# Design review: a helical minibinder for a Micromonosporaceae SH3 domain-containing protein

The binder covers a patch of strands and neighbouring loops on an SH3 domain-containing protein from Micromonosporaceae. Aromatic and aliphatic side chains sit there among polar and acidic groups. The binder has 69 residues in three helices, and the first two face this patch. All structures and binding outcomes here come from computer prediction, not from measurement.

Target sequence: MRFSIARALRAGIAATLLTAGLGVATAQPAFAACGFSYVPSTNGDGSAIVKSGTWNLKDAYYADCANVGKVYGYDRVWLRCYVVNDYNNTWWYVRRDGTSLKGWISGDNIRIEEDISADYAYC

Starting binder: QKEEEEKYRELKKQYMKQISKYAIKKYPKISINDIFRIVDNALKKYSGEKAEVMLLSALAEANKELKKQ

Co-folded model of the target and the binder:
């Protein structure tokens, strides 16, 4: 029998939001989006194709972060996890196919290869 | 304080995983990136059951707008 999404969502939301509302201060700074770097430990499923052009992989999830490498149009990247940044843009931590190069890229610069079975992971 | 933050993030990761699988299957025309933006935005703006109501409503509205083309 399929697990009820509504029941699971209510239980998850209630527990998470109550704890977050009372005790959690997310202190990630809005200063110079790139006063930091971030290498997440989460590694989920999925792949994407880089859109045409040349794109920098970043050391964190903002456009003005430092470059850690490049990907080129039509490269495949393996999706590890995503966040939604302070500008409401989805950013992915990825690995360039065929390499050990990892870094952050905006969701706007990739086309996700949709896979209904993939566990897309929030970082 | 650090343990509470980690607990919240882990709960959010699990919730995001569940709602994402649901939303991707239910609304295949909405891009996966947009689904994540809609869900995360609701979780930032609302608490409790209201956040869930709002994210489901926002997903349905986004899907309705796509049908208008």
């Amino acid at each position: 029998m399929r697990f009820s999404i509504a029941r699971a969502l209510r239980a998850g939301i209630a527990a998470t939001l109550l704890t977050a509302g009372l005790g959690v201060a997310t202190a990630q700074p809005a200063f110079a989006a790139c006063g930091f770097s971030y290498v997440p430990s989460t590694n989920g499923d999925g792949s994407a194709i880089v859109k045409s052009g040349t794109w920098n992989l970043k050391d964190a999830y903002y456009a003005d972060c430092a470059n850690v490498g490049k990907v080129y149009g039509y490269d495949r990247v393996w999706l590890r996890c995503y966040v939604v940044n302070d500008y409401n843009n989805t950013w992915w931590y990825v690995r360039r196919d065929g390499t050990s190069l990892k870094g952050w890229i905006s969701g706007d610069n990739i086309r996700i290869e949709e896979d209904i079975s993939a566990d897309y992971a929030y970082c | 304080q650090k343990e509470e933050e980690e607990k919240y993030r882990e709960l959010k990761k699990q919730y995001m995983k569940q709602i994402s699988k649901y939303a991707i299957k239910k609304y295949p025309k909405i891009s996966i990136n947009d689904i994540f933006r809609i869900v995360d935005n609701a979780l930032k703006k609302y608490s409790g059951e209201k956040a869930e109501v709002m994210l489901l409503s926002a997903l349905a509205e986004a899907n309705k707008e796509l049908k208008k083309q």

Each trial mutates the baseline, meaning the best design so far, and is compared with it. Residues belong to the binder unless identified as the target's.

## 1. Tyr15Asp, Tyr46Ile and Glu49Lys

This variant's predicted grip on the target is far looser than before. Tyr15 in helix 1, Tyr46 in helix 2 and Glu49 in a loop have no stable target contacts to lose, yet the variant cannot be placed on the target with confidence. Removing two aromatic rings and changing the charges may disturb the binder's own fold. The starting design remains the baseline.

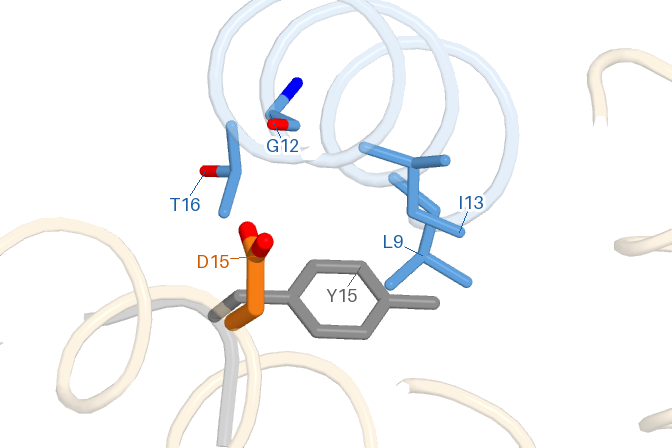
Tyr15Asp on the earlier pose, with the old side chain gray, the new one orange, and target Leu9, Gly12, Ile13 and Thr16 blue. Here and below, any dashes link polar atoms that lie close in one sampled model; a bond that most other predictions lack is treated as absent in the text.

## 2. Ser47Pro and Gly48Ile

Under Ser47Pro and Gly48Ile, predicted affinity drops sharply. These loop positions stay clear of the target, but the binder moves. Lys12 loses its hold on target Tyr122 and Lys13 its hydrogen bond to target Thr42, although Asp40 gains one to target Tyr122. Proline and isoleucine both restrict the backbone, which may strain the turn after helix 2. Neither is kept.

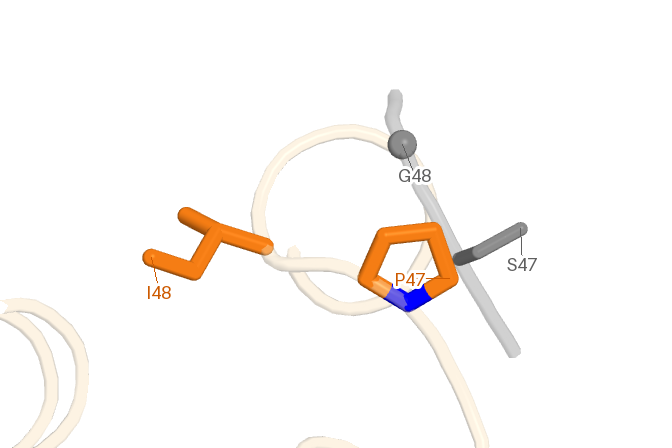
Gly48Ile and Ser47Pro, with the old binder overlaid on the new pose and no target residue near enough to draw.

## 3. Lys17His and Tyr46Val

The computed outcome of Lys17His and Tyr46Val is a loss of binding. In helix 1, Lys17 forms a salt bridge with target Asp119. Histidine, shorter and mostly uncharged, still touches that residue but forms no bridge. Position 46 remains out of contact, while the pose changes and Lys44 loses its hydrogen bond to the backbone of target Val84. Either mutation could be responsible, and both are dropped.

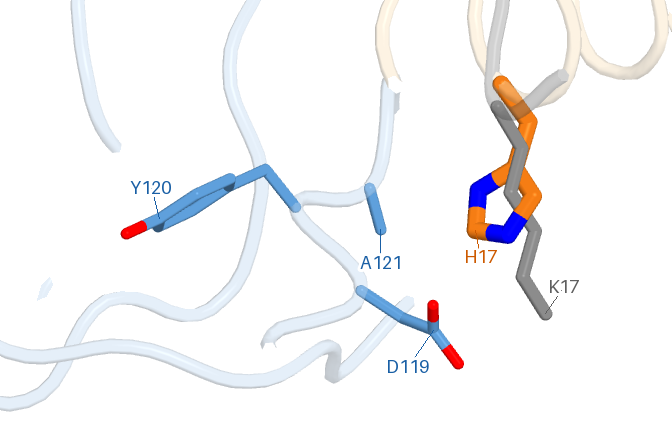
Lys17His beside target Asp119, Tyr120 and Ala121.

## 4. Leu11Met, Lys21Tyr and Ile24Leu

This variant shows much poorer predicted binding. All three mutations lie in helix 1. Tyr21 trades the salt bridge to target Asp119 for a hydrogen bond to the backbone of target Ala118, and Leu24 lacks the contact Ile24 makes with target Tyr120. Met11 only grazes target Ala11. As the binder shifts, Lys17 also stops resting against target Asp119, so the helix seems to lose much of its hold on this loop. The baseline stands.

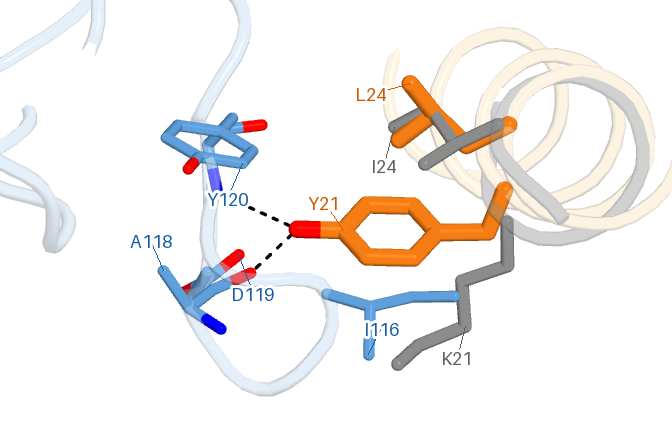
Lys21Tyr and Ile24Leu near target Ile116, Ala118, Asp119 and Tyr120, with the old binder overlaid on the new pose.

## 5. Arg37Gln and Ser57Asn

Consider Arg37Gln with Ser57Asn: the pair is predicted to help binding. Arg37, in helix 2, hydrogen-bonds to the backbone of target Asn88. The shorter glutamine instead settles against target Val84, Asn88, Asn89 and Thr90, hydrogen-bonding to the threonine's side chain and backbone. Asn57 in helix 3 makes no target contact, but in the altered pose Glu52 meets target Ile5. Glutamine's closer fit may contribute, though it is not tested alone. This variant becomes the baseline.

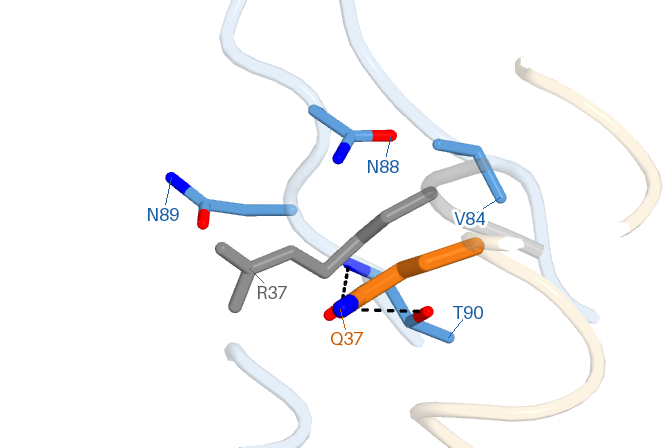
Arg37Gln beside target Val84, Asn88, Asn89 and Thr90.

## 6. Tyr15Phe and Gln37Arg

Tyr15Phe with Gln37Arg appears to impair binding in the model. The restored arginine engages target Asn88 and Asn89 and forms a salt bridge with target Asp108, but gives up target Val84 and Thr90. In this baseline Tyr15 touches Ile5 and Leu9 in the target's hydrophobic N-terminal stretch. Phenylalanine keeps only the latter, and Gln18 leaves target Phe3. The new salt bridge apparently does not offset the other changes, and neither mutation is kept.

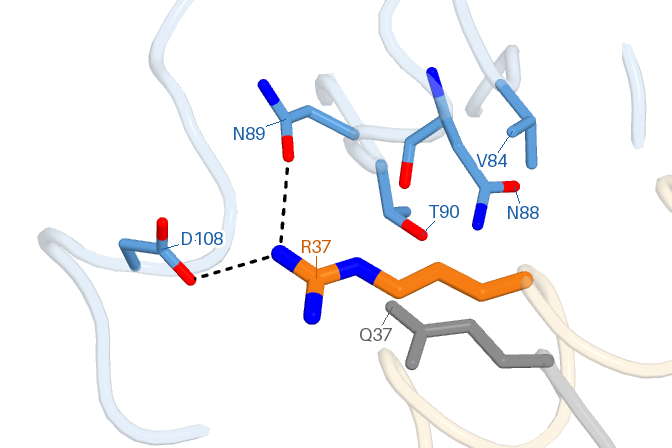
Gln37Arg among target Val84, Asn88, Asn89, Thr90 and Asp108.

## 7. Glu4Ala, Leu43Asn and Lys44Ser

This variant's modelled grip is far looser than the baseline's. In helix 2, polar Asn43 loses leucine's hydrophobic contact with target Leu9, and the short Ser44 lacks lysine's hydrogen bond to the backbone of target Val84. Position 4 in helix 1 touches the target in neither form. The binder repositions, separating Gln18 from target Phe3 and Glu52 from target Ile5. All three mutations are discarded.

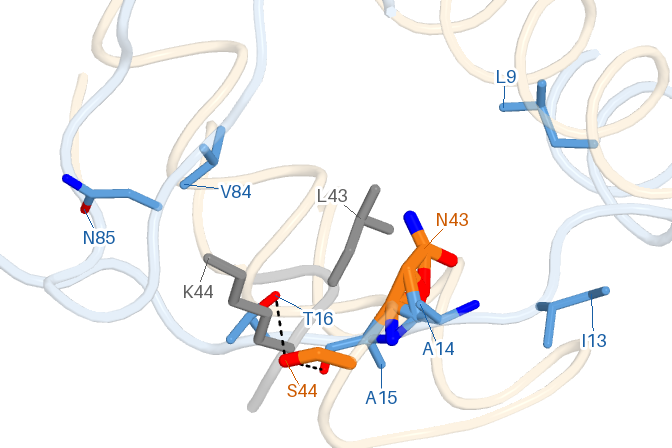
Lys44Ser and Leu43Asn, with target residues including Leu9, Ile13, Val84 and Asn85.

## 8. Gln1Trp, Ile32Val and Phe36Ile

Under these three mutations, computed affinity moves downward. Trp1, at the binder's tip, finds no partner. In helix 2, Val32 still meets target Ile112 and Tyr120, while Ile36 keeps target Tyr82 and Trp92 but loses target Tyr120. The pose moves: Asn33 stops packing against target Thr90, and Gln37 against target Val84 and Asn88, though it gains a hydrogen bond to the latter's backbone. Two smaller side chains may seat the helix less well. The baseline is unchanged.

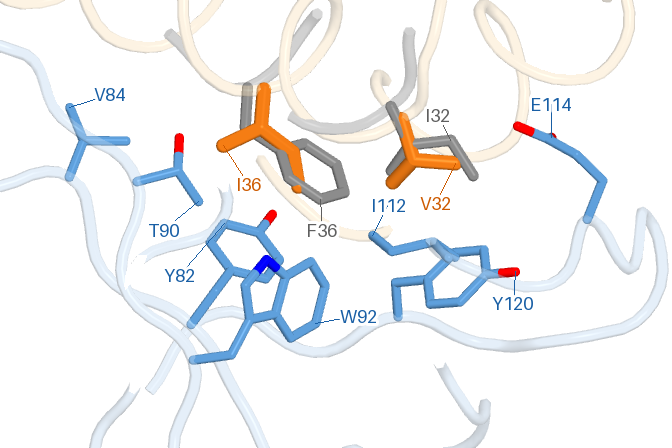
Phe36Ile and Ile32Val facing target Tyr82, Trp92, Ile112 and Tyr120.

## 9. Ile19Val, Phe36Leu and Gln37Arg

The predicted outcome of this combination is a gain in binding. Val19, in helix 1, gives up a faint contact with target Ile5. Leu36 lies against target Tyr82 and Trp92 without reaching target Tyr120, and Arg37 rests on target Val84 and Asn88, hydrogen-bonding to the latter's backbone. In the new pose, Asn41 hydrogen-bonds to target Asn88 and Lys13 to the backbone of target Cys123, while Lys12 leaves target Tyr122 and Met16 leaves target Tyr82.

Leucine has the same partners as isoleucine in trial 8, and Gln37Arg also features in trial 6, so side-chain shape or the accompanying mutations probably matter. All three carry forward into the new baseline.

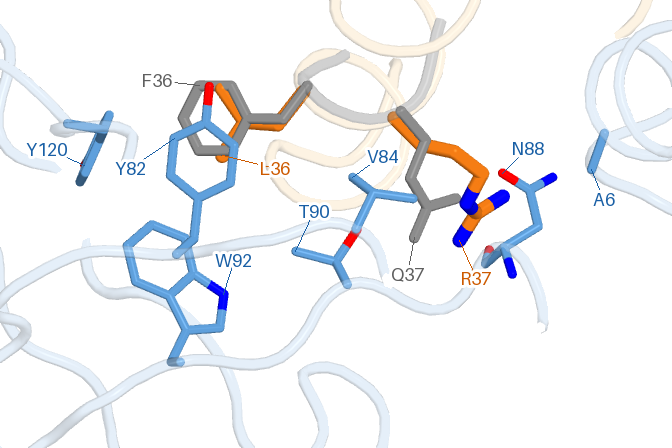
Gln37Arg and Phe36Leu near target Tyr82, Val84, Asn88 and Trp92, with the old binder overlaid on the new pose.

## 10. Ile32Val and Leu36Phe

This variant shows poorer predicted binding. Val32 keeps isoleucine's partners, and Phe36 again reaches target Tyr120. With the shift in pose, Lys12 regains target Tyr122 and Met16 regains target Tyr82, but Arg37 leaves target Val84 and Asn41 loses its bond to target Asn88. Leucine may let helix 2 sit better, although valine could equally explain the loss. Ile32 and Leu36 stay.

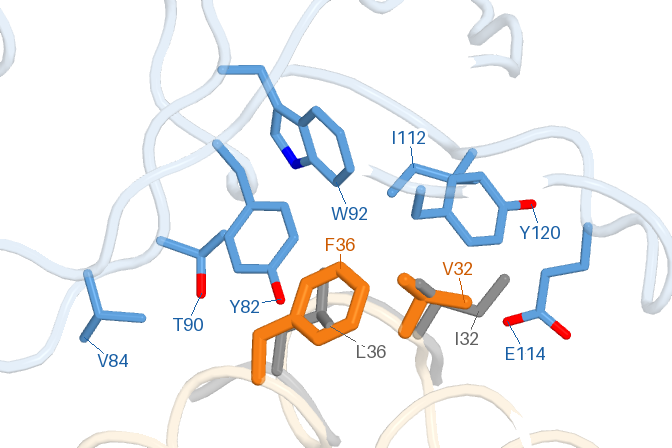
Leu36Phe and Ile32Val against target Tyr82, Trp92, Ile112 and Tyr120, with the old binder overlaid on the new pose.

## 11. Leu59Phe and Ala62Leu

Consider Leu59Phe with Ala62Leu: the pair is predicted to hurt binding. Both sit in helix 3, out of contact with the target. The binder shifts and Met16 picks up target Tyr82, which does not explain the loss. The extra bulk may crowd the binder's own helices. Neither mutation is kept.

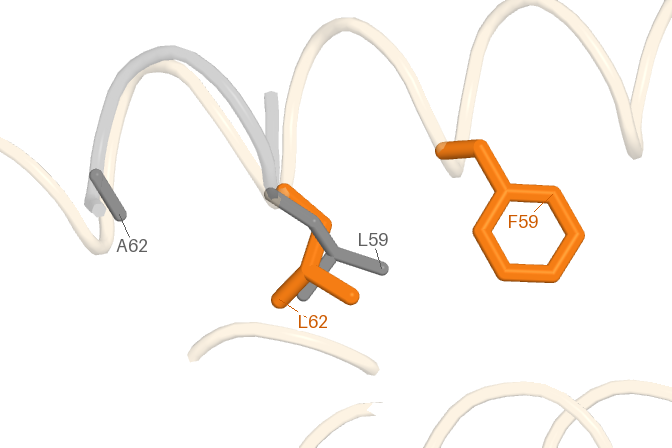
Ala62Leu and Leu59Phe, with the old binder overlaid on the new pose and no target residue near enough to draw.

## 12. Lys17Arg and Asn41Gln

Lys17Arg with Asn41Gln appears to impair modelled binding severely. Arg17 forms a salt bridge with target Asp119, which Lys17 only touches in this baseline. Gln41, in helix 2, keeps the hydrogen bond to target Asn88 and adds packing. However, the pose changes and Lys21 loses its own bridge to target Asp119. Arginine may displace that lysine, but the contacts hardly account for so large a drop. The baseline stands.

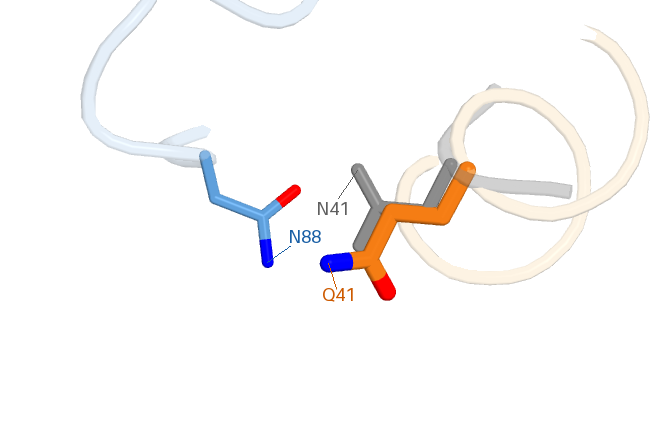
Asn41Gln beside target Asn88, with the old binder overlaid on the new pose.

## 13. Ile32Val and Ala58Ile

This variant's predicted grip is looser than before. Val32 again touches target Ile112 and Tyr120, and position 58 in helix 3 stays off the target. As the binder moves, Met16 gains target Tyr82 and Lys17 bridges to target Asp119, while Lys44 loses the backbone of target Val84. Ile32Val has now appeared in three weaker variants, never alone, which suggests that isoleucine's extra carbon helps fill this hydrophobic spot. Both mutations are dropped.

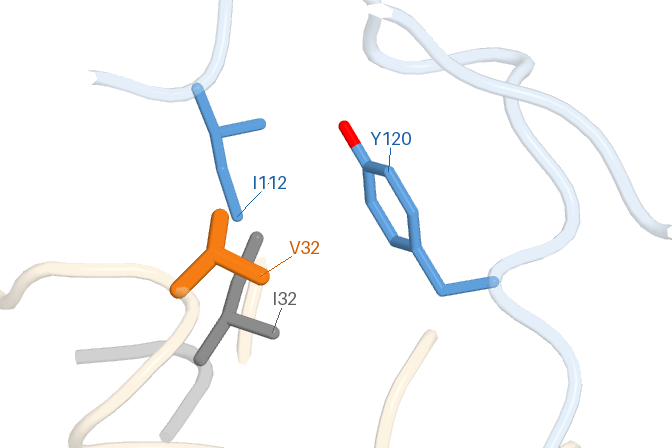
Ile32Val beside target Ile112 and Tyr120, with the old binder overlaid on the new pose.

## 14. Glu10Lys and Asn63Asp

Under Glu10Lys and Asn63Asp, predicted affinity moves upward. Neither position 10 in helix 1 nor position 63 in helix 3 contacts the target, before or after. The pose adjusts so that Lys12 packs against and hydrogen-bonds to target Tyr122, and Met16 meets target Tyr82. Lys13 loses its backbone bond to target Cys123, and Arg37 and Lys44 both leave target Val84. The effect is presumably indirect, perhaps through the binder's charge distribution, since trial 10 recovers the same contacts without benefit. This variant becomes the baseline.

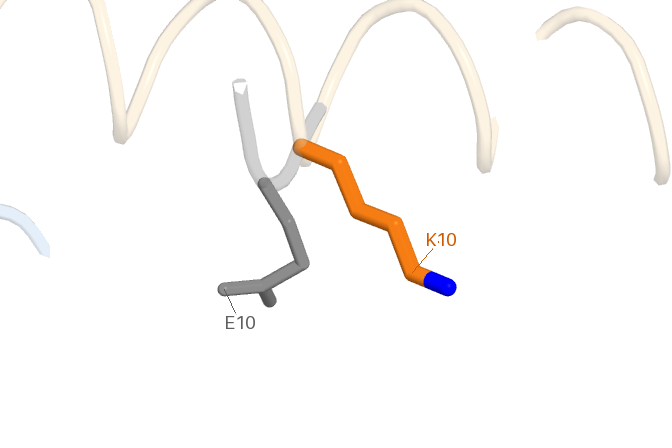
Glu10Lys, with no target residue near enough to draw.

## 15. Lys21Asn and Asn33Trp

The computed outcome of Lys21Asn and Asn33Trp is a large loss of binding. No reliable placement on the target emerges. In the baseline, Asn33 of helix 2 nestles against target Thr90 and Gly107, hydrogen-bonding to target Thr90, Trp92 and the Gly107 backbone. Tryptophan is probably too bulky for this niche, and neutral Asn21 cannot replace lysine's salt bridge to target Asp119. Neither is kept.

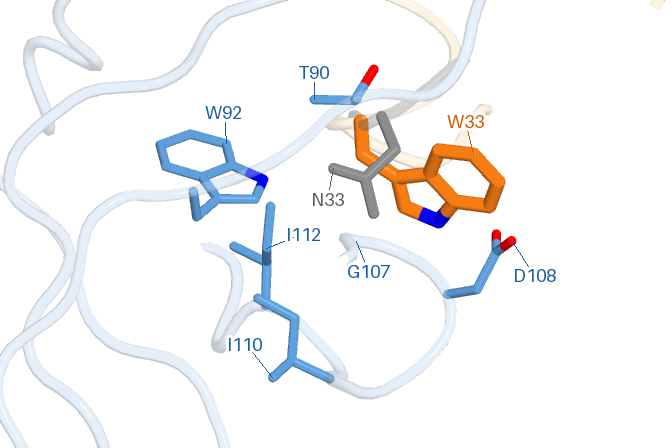
Asn33Trp among target Thr90, Trp92, Gly107, Asp108, Ile110 and Ile112.

## 16. Lys21Arg and Asn33Gly

This variant shows much poorer predicted binding. Arg21 preserves the salt bridge to target Asp119, but Gly33 loses all of asparagine's hydrogen bonds and only brushes target Thr90 and Ile112. Ile24 gains target Ile116 and Ile32 gains target Glu114, while Lys17 stops packing against target Asp119. Because the bridge at position 21 survives, glycine is the likelier cause, leaving the niche empty and perhaps loosening the helix. The baseline stands.

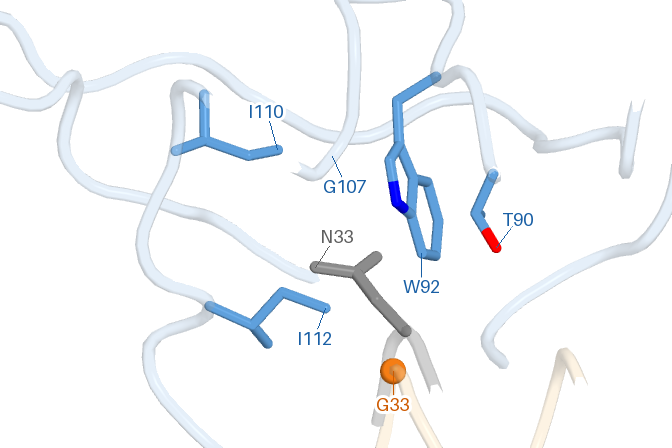
Asn33Gly among target Thr90, Trp92, Gly107, Ile110 and Ile112.

## The final design and what the target favors

The best design is that of trial 14, which differs from the start by Glu10Lys, Ile19Val, Phe36Leu, Ser57Asn and Asn63Asp. It is predicted to bind far better, and its interface is modelled with confidence.

Final binder: QKEEEEKYRKLKKQYMKQVSKYAIKKYPKISINDILRIVDNALKKYSGEKAEVMLLNALAEADKELKKQ

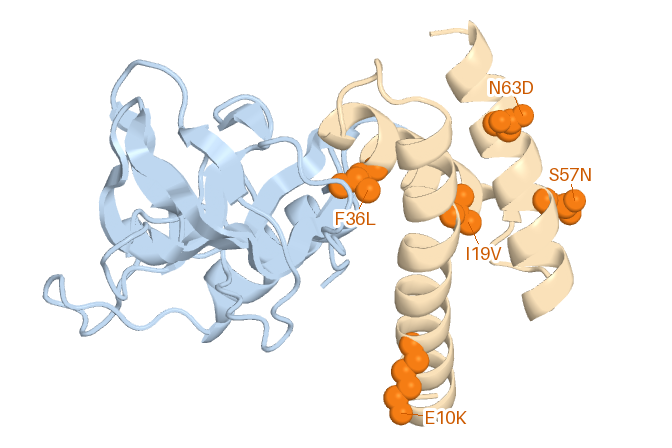
The final complex, with the target pale blue, the binder pale orange and side chains that differ from the start as orange spheres.

On helix 2, the predictions favor a compact hydrogen-bonding side chain, Asn33, between target Thr90, Trp92 and Gly107. Hydrophobic residues flank it: Ile32 on target Ile112 and Tyr120, and Leu36 on target Tyr82 and Trp92. Farther along, Asp40 rests on target Val84, and Arg37 and Asn41 meet target Asn88. Position 37 accepts arginine or glutamine, depending on context.

On helix 1, they favor long, positively charged side chains, Lys17 and Lys21, at target Asp119. Met16 covers target Tyr82 and Tyr122, Ile24 covers target Tyr120, and Lys12 and Lys13 lie against target Tyr122, with Lys13 also bonding to target Thr42.

The predictions argue against tryptophan or glycine at 33, valine at 32, loss of charge at 17 or 21, a stiffer loop at 47 and 48, and added hydrophobic bulk in helix 3. These are inferences, since every trial combines mutations. Added contacts alone do not ensure better predicted binding, and positions away from the target can move it either way.